Biochemist: What is the target, and where does the binder sit?

Structural biologist: It is a resolvase from Acinetobacter bereziniae, possibly just one domain. The site combines a tyrosine-rich helix, a strand and loops bearing acidic residues. All structures and effects on binding are computed predictions, not measurements.

Biochemist: The target sequence is: MRAYAYFRTEEVSKEDFNYADYLKKYGYEIPKNRFIFEQVKVGTPLNFRQNLIILINYTLESGDLLIIDGIDSLGSDFKEIYSIVSVIFKKGIRLVCLEFSKKEIKGDIAKYIKFATL

The starting minibinder, 65 residues long, is: MTLEEHIEDLSPEQAAAVRRMIAEGKTAREIREYLKRIAKENGSKGIDIALRLVLRRLKREEAAQ

Modelled complex:
């Protein structure tokens, strides 16, 4: 039951976000070294999100849980987000998107991605 | 899913303020700027995740109109 959290931010100070208390309230206890931050603008293409690429391709293993705050943390448009979510699920990585639910995402993700990329 | 569920995760003071501003017809941008100002005035270092989720939902609902 290994869990990582990934958050895209434009802010310089990561200390301004206290995600641990929020996640613990919902049963997710994540060690500090598993909070991964990426300082990029919301429109930044996926190939420039190096921390995300490393996390998905090399750090996460099958059965691991990835927690994000919004689906647009995974890319700049529908196509990018859908492709990376497909990789996540193909690798057996479980996904929680706090914008949509405190529970793992199952089923048809396409409608959630359309909503998030308006 | 629901805006109200996200509001329930805020502190009682933040939840009351957000509900009041929604009733007044404030936009998500107006609510965010107010709460950022109040957090700065009270010495807070930033916006917590619960508030960020509320503001994200408000912005998406405005865009869907």
């Amino acid at each position: 039951m290994r869990a990582y959290a990934y958050f895209r931010t434009e802010e310089v100070s990561k200390e301004d976000f206290n995600y641990a208390d929020y996640l613990k309230k919902y049963g997710y206890e994540i060690p500090k070294n598993r909070f991964i931050f990426e300082q990029v603008k919301v429109g930044t293409p996926l190939n420039f999100r190096q921390n995300l690429i490393i996390l998905i391709n090399y750090t996460l293993e099958s059965g691991d849980l990835l927690i994000i705050d919004g689906i647009d943390s995974l890319g700049s448009d529908f196509k990018e987000i859908y492709s990376i979510v497909s990789v996540i699920f193909k690798k057996g990585i479980r996904l929680v998107c706090l914008e949509f639910s405190k529970k793992e995402i199952k089923g048809d993700i396409a409608k959630y991605i359309k909503f998030a990329t308006l | 899913m629901t805006l109200e569920e996200h509001i329930e995760d805020l502190s009682p003071e933040q939840a009351a303020a957000v509900r009041r501003m929604i009733a007044e017809g404030k936009t998500a941008r107006e609510i965010r700027e107010y709460l950022k100002r109040i957090a700065k005035e009270n010495g807070s270092k930033g916006i917590d995740i619960a508030l960020r989720l509320v503001l994200r939902r408000l912005k998406r609902e405005e865009a869907a109109q």

Each candidate edits the current lead, the best binder so far. What does serine 44 to histidine do?

Structural biologist: Predicted affinity is about unchanged. Neither side chain at this loop position keeps steady contact with the target, and the starting design remains the current lead.

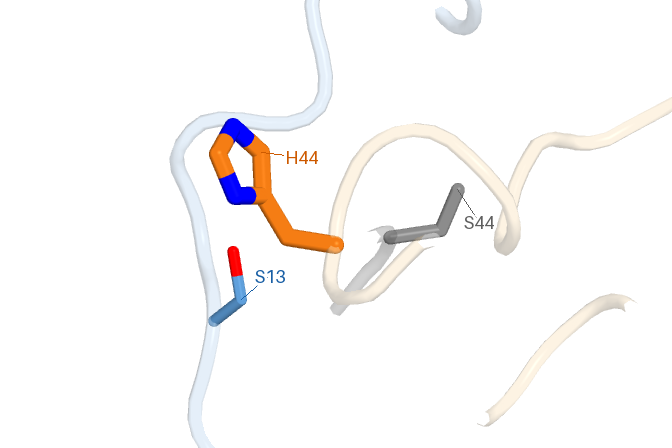
Serine 44 to histidine near target Ser13, with the old binder overlaid on the new pose, the old side chain gray, the new orange and target residues blue. Here and below, any dashes link polar atoms that lie close in one sampled model; the description keeps to bonds found in a majority of the models.

Biochemist: What about isoleucine 49 to methionine with leucine 53 to tyrosine?

Structural biologist: The pair is expected to hurt and is dropped. In binder helix 4, Ile49 rests against target Tyr19 and Tyr22, and Leu53 against target Tyr22, Asp69 and Leu98. A tyrosine may crowd this patch, but the candidate cannot be placed reliably.

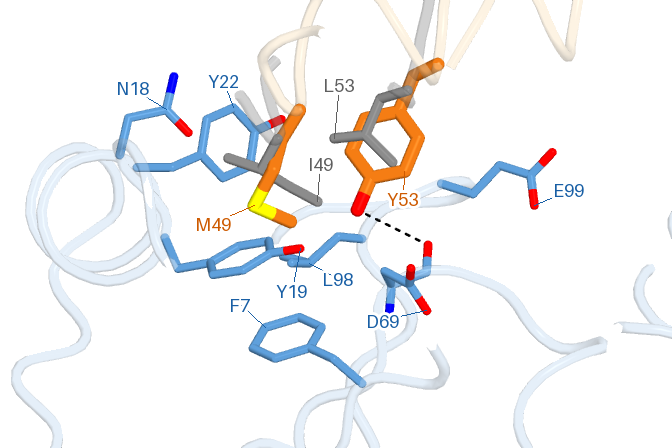
Leucine 53 to tyrosine and isoleucine 49 to methionine, near target Tyr19, Tyr22 and Leu98.

Biochemist: And histidine 6 to methionine, isoleucine 38 to lysine, isoleucine 49 to methionine and arginine 52 to leucine?

Structural biologist: They come out about level by the score, so the current lead stays. Met6 loses a hydrogen bond to target Glu99's backbone, and position 38 makes no steady contact. Leu52 gives up a salt bridge to target Asp69 and hydrogen bonds to target Tyr19 and the Arg8 backbone. Met49 adds packing against target Phe7 and Asp69, perhaps compensating.

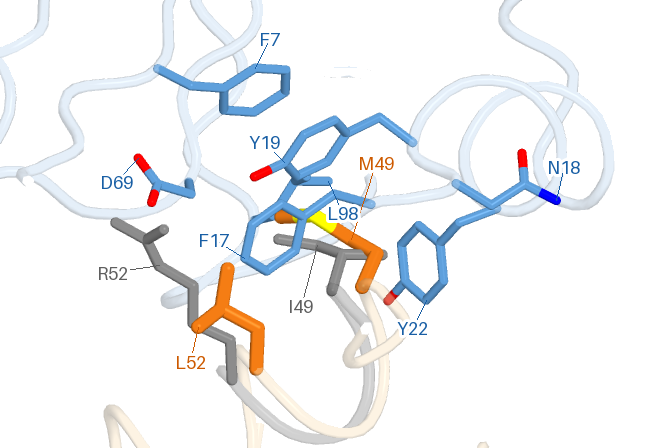
Isoleucine 49 to methionine and arginine 52 to leucine, near target Phe7, Tyr19 and Asp69.

Biochemist: Lysine 45 to leucine, isoleucine 49 to lysine and arginine 56 to leucine?

Structural biologist: Predicted affinity decreases, so none is kept. In the current lead, Lys45 touches target Asp16, and Arg56 pairs with target Asp69 and Asp72. The new pose is uncertain, though a charge at 49 plausibly suits the target's tyrosines poorly.

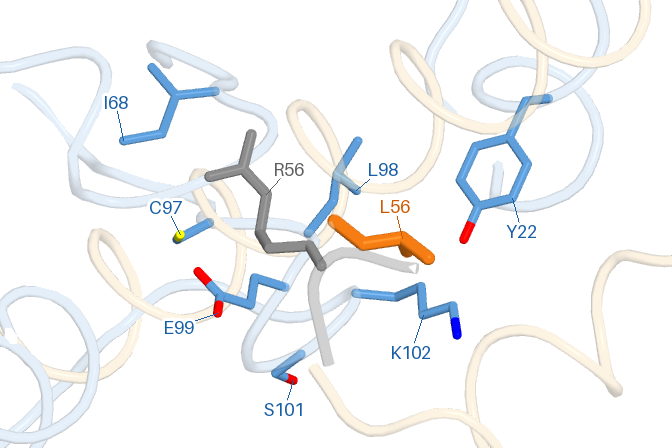
Arginine 56 to leucine, overlaid on the earlier pose, near target Leu98 and Glu99.

Biochemist: How does arginine 56 to isoleucine fare?

Structural biologist: It is predicted to bind more tightly and becomes the current lead. Both salt bridges go, and Ile56 packs against target Asp69 and Glu99. A compact side chain may fit here without the cost of immobilizing and desolvating an arginine.

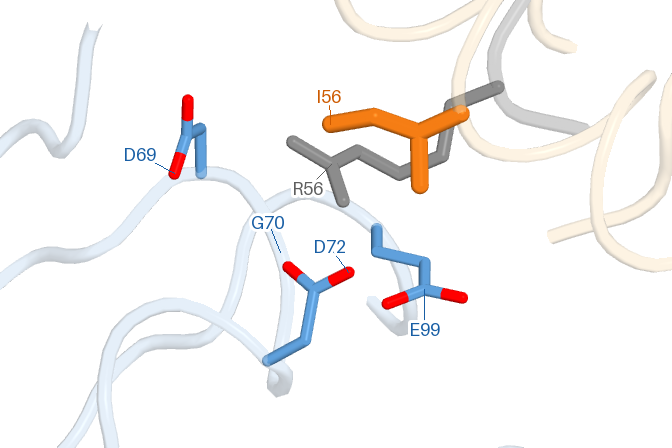
Arginine 56 to isoleucine, near target Asp69, Asp72 and Glu99.

Biochemist: And arginine 52 to leucine by itself?

Structural biologist: It is expected to reduce affinity greatly and is dropped. Leucine cannot make Arg52's bonds to target Asp69 and the Arg8 backbone, and no dependable pose emerges. The earlier candidate may tolerate this edit because its Arg56 still pairs with Asp69, or because its other edits compensate.

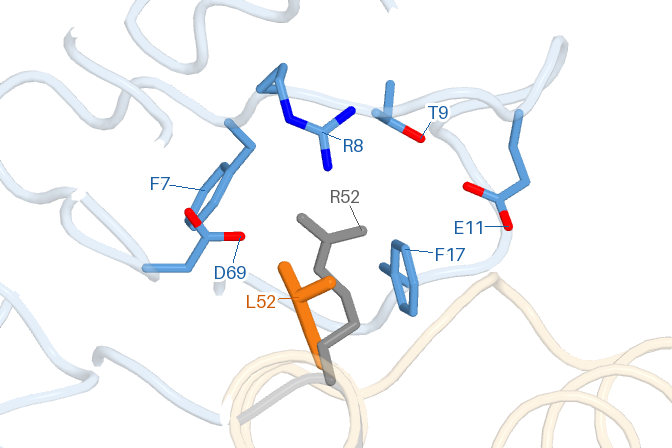
Arginine 52 to leucine, overlaid on the earlier pose, near target Arg8 and Asp69.

Biochemist: Serine 44 to histidine, leucine 51 to histidine and isoleucine 56 to leucine?

Structural biologist: Together they are expected to help, and all carry forward. Position 44 loses a faint contact with target Asp16, position 51 has no steady partner before or after, and Leu56 keeps its packing against target Glu99 but not Asp69. These contacts don't explain the gain.

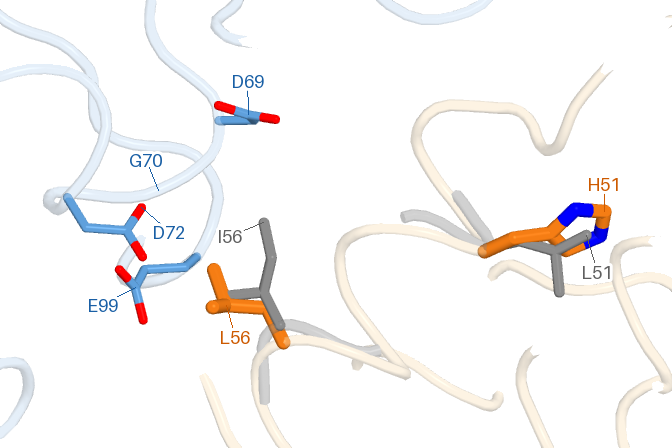
Isoleucine 56 to leucine and leucine 51 to histidine, with target Asp69 and Glu99.

Biochemist: What of histidine 6 to arginine with arginine 52 to valine?

Structural biologist: That candidate is far inferior by the score and is discarded. His6 and Arg52 hydrogen-bond to the target backbone at Glu99 and Arg8, respectively. Their replacements cannot be placed reliably, but losing Arg52 again is a likely cause.

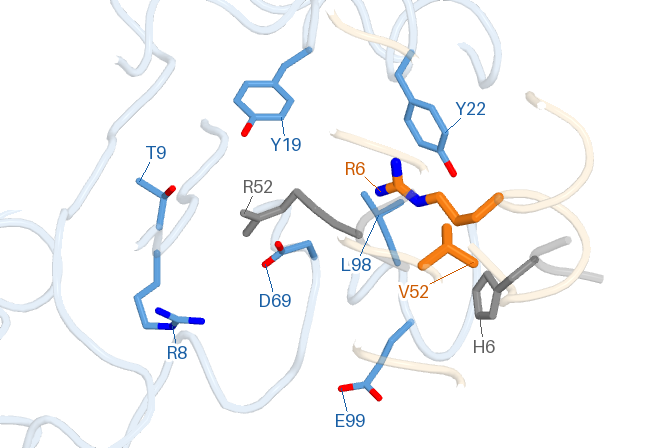
Arginine 52 to valine and histidine 6 to arginine, overlaid on the earlier pose, with target Arg8, Asp69 and Glu99.

Biochemist: Lysine 45 to arginine, aspartate 48 to threonine and arginine 60 to glutamate?

Structural biologist: Predicted affinity decreases sharply, so the current lead stands. Loop residues 45 and 48 only graze the target, whereas Arg60 in helix 4 forms salt bridges with target Asp72 and Glu99. Glutamate would probably repel those acids, though the pose is unresolved.

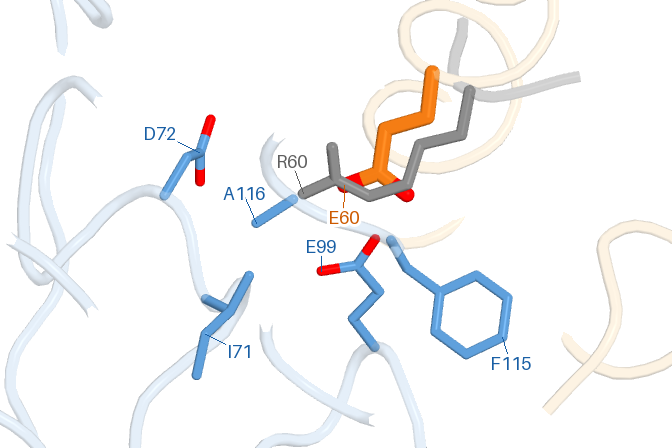
Arginine 60 to glutamate, near target Asp72 and Glu99.

Biochemist: How about aspartate 9 to glutamate, isoleucine 49 to phenylalanine and alanine 63 to valine?

Structural biologist: These are expected to hurt badly and are left behind. Asp9 in helix 1 hydrogen-bonds to target Tyr22 and Tyr26 and pairs with target Lys25 and Lys102. Ile49 nestles among target aromatic rings, while Ala63 just brushes target Leu118. Larger residues at 9 and 49 may not fit, but there is no trustworthy pose to check.

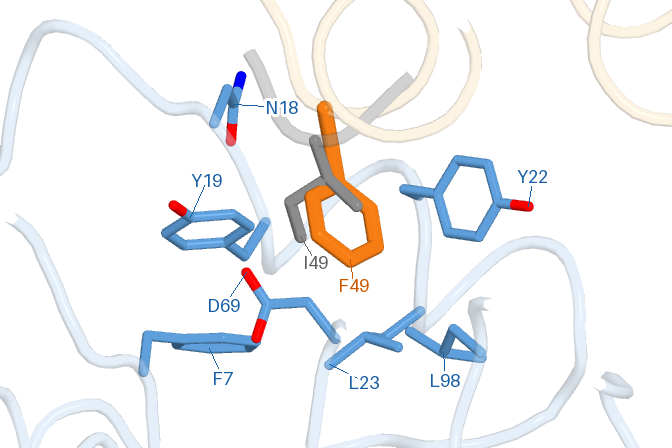
Isoleucine 49 to phenylalanine, near target Phe7, Tyr19 and Tyr22.

Biochemist: Arginine 60 to leucine alone?

Structural biologist: It is predicted to bind far more weakly, so Arg60 stays. Besides its salt bridges, the arginine lies against target Phe115 and Ala116 and hydrogen-bonds to the latter's backbone. Leucine yields no convincing pose, suggesting that hydrophobic packing alone is insufficient here.

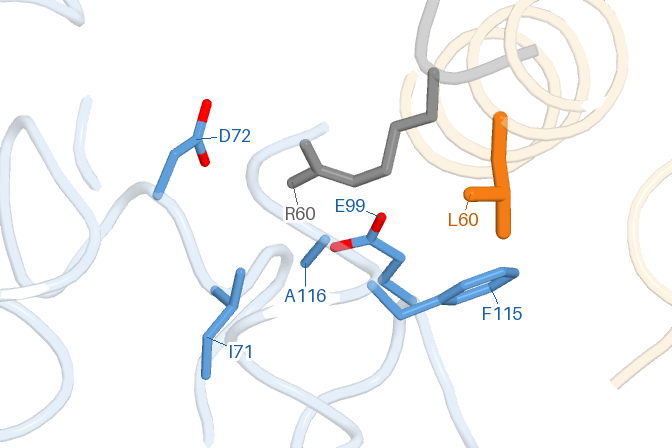
Arginine 60 to leucine, near target Asp72, Glu99 and Ala116.

Biochemist: Aspartate 9 to leucine, glycine 46 to alanine, isoleucine 49 to tyrosine and leucine 56 to arginine?

Structural biologist: By the score, this is much inferior and is set aside. Gly46 skims target Phe17, Ile49 meets the aromatic patch and Leu56 meets target Glu99. The new contacts are uncertain, but leucine cannot reproduce Asp9's polar network, which probably contributes.

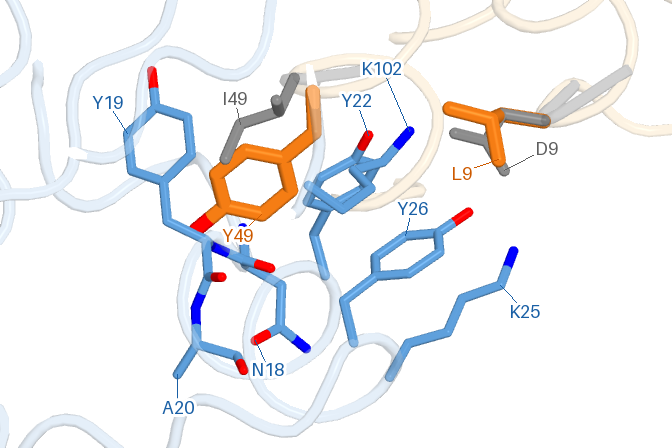
Isoleucine 49 to tyrosine and aspartate 9 to leucine, overlaid on the earlier pose, near target Tyr19, Tyr22 and Lys25.

Biochemist: What does aspartate 9 to tryptophan do?

Structural biologist: It is expected to reduce affinity severely and is dropped. Trp9 leans on target Lys25 and Tyr26, but the hydrogen bonds and salt bridges disappear. This single edit suggests that bulk cannot replace the carboxylate.

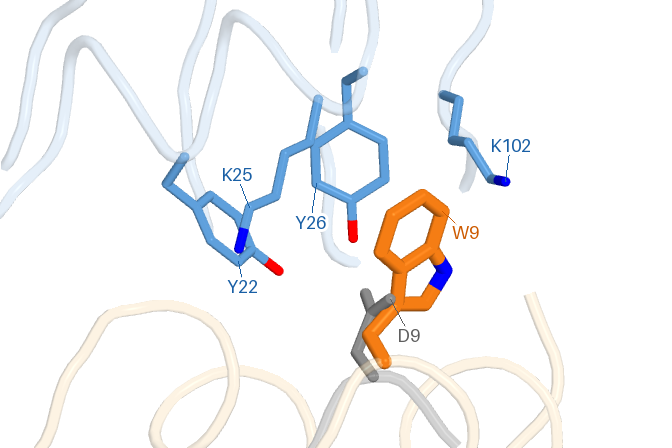
Aspartate 9 to tryptophan, near target Tyr22, Lys25, Tyr26 and Lys102.

Biochemist: And alanine 50 to methionine?

Structural biologist: Predicted affinity decreases, so alanine stays. Both residues pack against target Tyr22 from helix 4. Methionine gains no new partner and may be too large for the space.

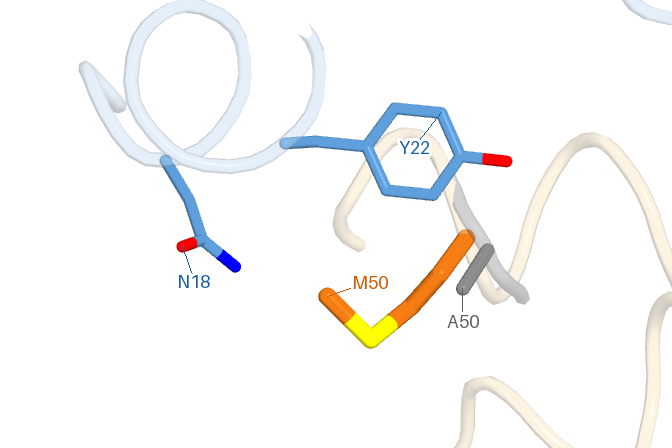
Alanine 50 to methionine, near target Asn18 and Tyr22.

Biochemist: Isoleucine 38 to valine with leucine 56 to isoleucine?

Structural biologist: The pair is expected to enhance affinity and gives the new current lead. Position 38 in helix 3 still has no steady target contact, while Ile56 regains packing against target Asp69. Binder Arg57 gains a salt bridge to target Glu99, and Arg60 loses target Asp72 and Phe115. Neither edit is isolated, so the credit is uncertain.

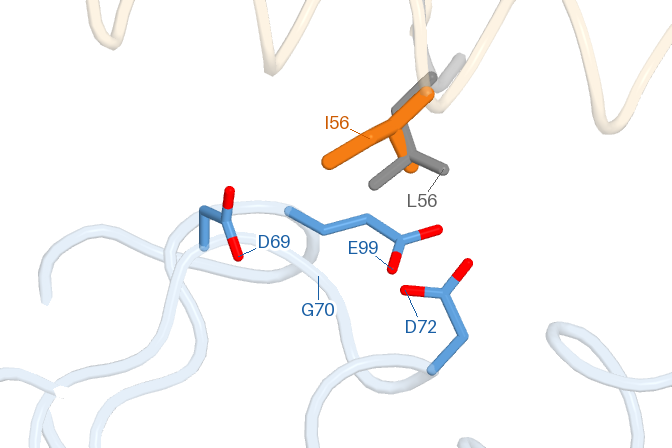
Leucine 56 to isoleucine, near target Asp69 and Glu99.

Biochemist: What about aspartate 9 to glutamate with arginine 32 to methionine?

Structural biologist: Much weaker binding is predicted, and neither is kept. The binder shifts, and Glu9 holds none of Asp9's partners. Position 32 in helix 3 trades a salt bridge with target Glu11 for glancing contacts with target Asp69, Gly70 and Glu99. Either the longer acid or the lost bridge could be responsible.

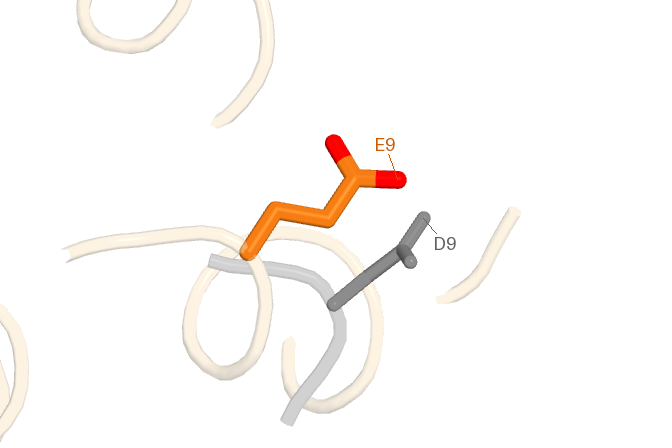
Aspartate 9 to glutamate, with the old binder overlaid on the new pose and no target residue close enough to draw.

Biochemist: Aspartate 9 to leucine, arginine 32 to lysine, alanine 50 to proline and arginine 52 to methionine?

Structural biologist: They are expected to hurt greatly, leaving the current lead in place. Lysine might still reach target Glu11, but the polar groups of Asp9 and Arg52 are gone, and proline may distort helix 4 beside target Tyr22. No reliable pose separates these effects.

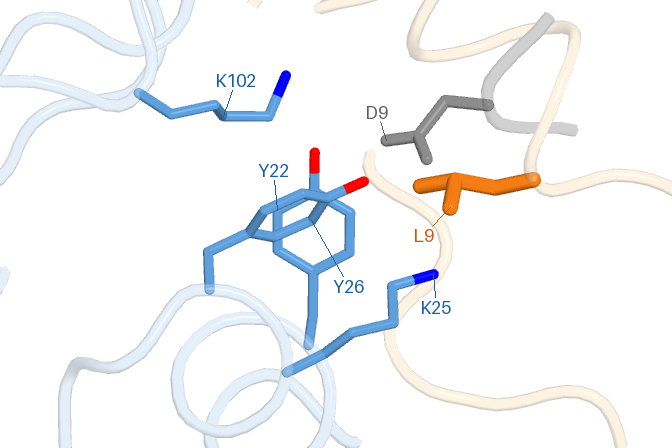
Aspartate 9 to leucine, overlaid on the earlier pose, near target Tyr22, Lys25 and Tyr26.

Biochemist: Arginine 32 to glutamate, glycine 46 to alanine, isoleucine 49 to leucine and arginine 60 to leucine?

Structural biologist: Predicted affinity drops steeply, so these are discarded. Glu32 may repel target Glu11, and Leu60 cannot form a salt bridge to target Glu99. With the pose in doubt, the effects on Gly46's light contacts and Ile49's aromatic packing are unknown.

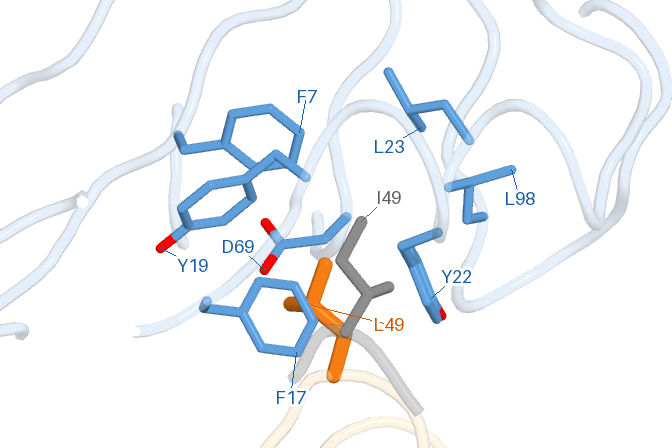
Isoleucine 49 to leucine, near target Phe7, Tyr19, Tyr22 and Leu23.

Biochemist: Histidine 6 to valine, serine 11 to lysine, glutamine 14 to threonine and aspartate 48 to threonine?

Structural biologist: This candidate is superior by the score and becomes the current lead. Val6 lets go of target Glu99, and positions 11 and 14 make no steady contact. Thr48 packs against target Asn18, where aspartate only grazes target Phe17 and Tyr19. Binder Met1 gains a backbone hydrogen bond to target Glu99, Lys36 pairs with target Glu11, and Arg57 loses its salt bridge. No single edit can take the credit.

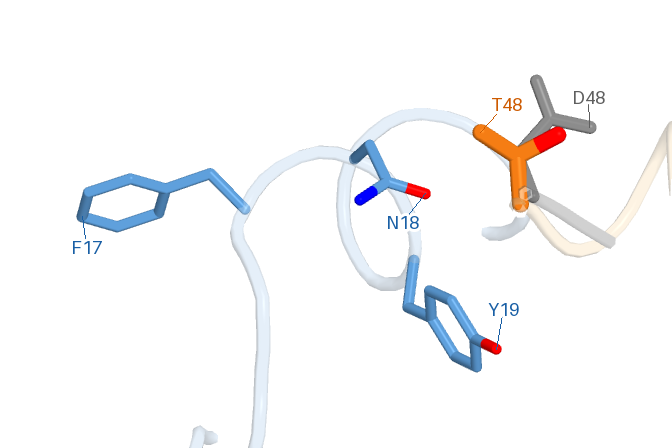
Aspartate 48 to threonine, near target Phe17, Asn18 and Tyr19.

Biochemist: Which design is best overall?

Structural biologist: That one, which is predicted to bind far more tightly than the start, with a confidently modelled interface. It carries Val6, Lys11, Thr14, Val38, His44, Thr48, His51 and Ile56.

Its sequence is: MTLEEVIEDLKPETAAAVRRMIAEGKTAREIREYLKRVAKENGHKGITIAHRLVLIRLKREEAAQ

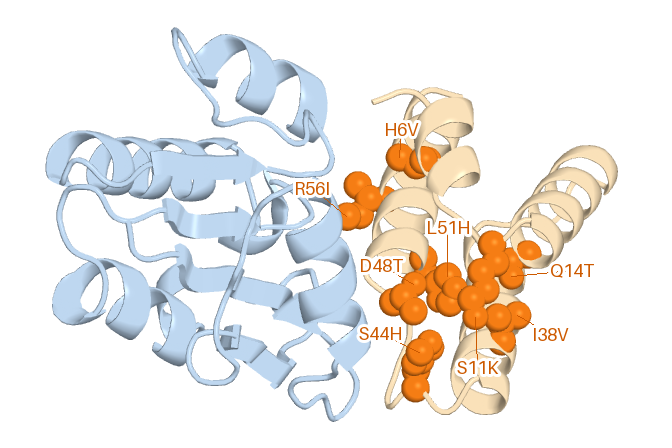
The whole final complex, with the target pale blue, the binder pale orange and side chains that differ from the start as orange spheres.

Biochemist: So what does this target want from a binder?

Structural biologist: The predictions favor three polar anchors, each supported by a single edit. Binder Asp9 engages target Tyr22, Tyr26, Lys25 and Lys102. Arg52 holds target Asp69 and the Arg8 backbone, and Arg60 pairs with target Glu99.

Between them, the predictions favor modestly sized hydrophobic residues along helix 4: Ile49 in the aromatic patch, Ala50 against target Tyr22, Leu53 against target Leu98, and isoleucine rather than arginine at 56. The case for Ile49 and Leu53, like that for positive charge near target Glu11, rests on contacts and combined edits.

They disfavor hydrophobic replacements for the anchors, extra bulk at 50 and, less certainly, aromatic residues at 49 or 53 and acids at 32 or 60.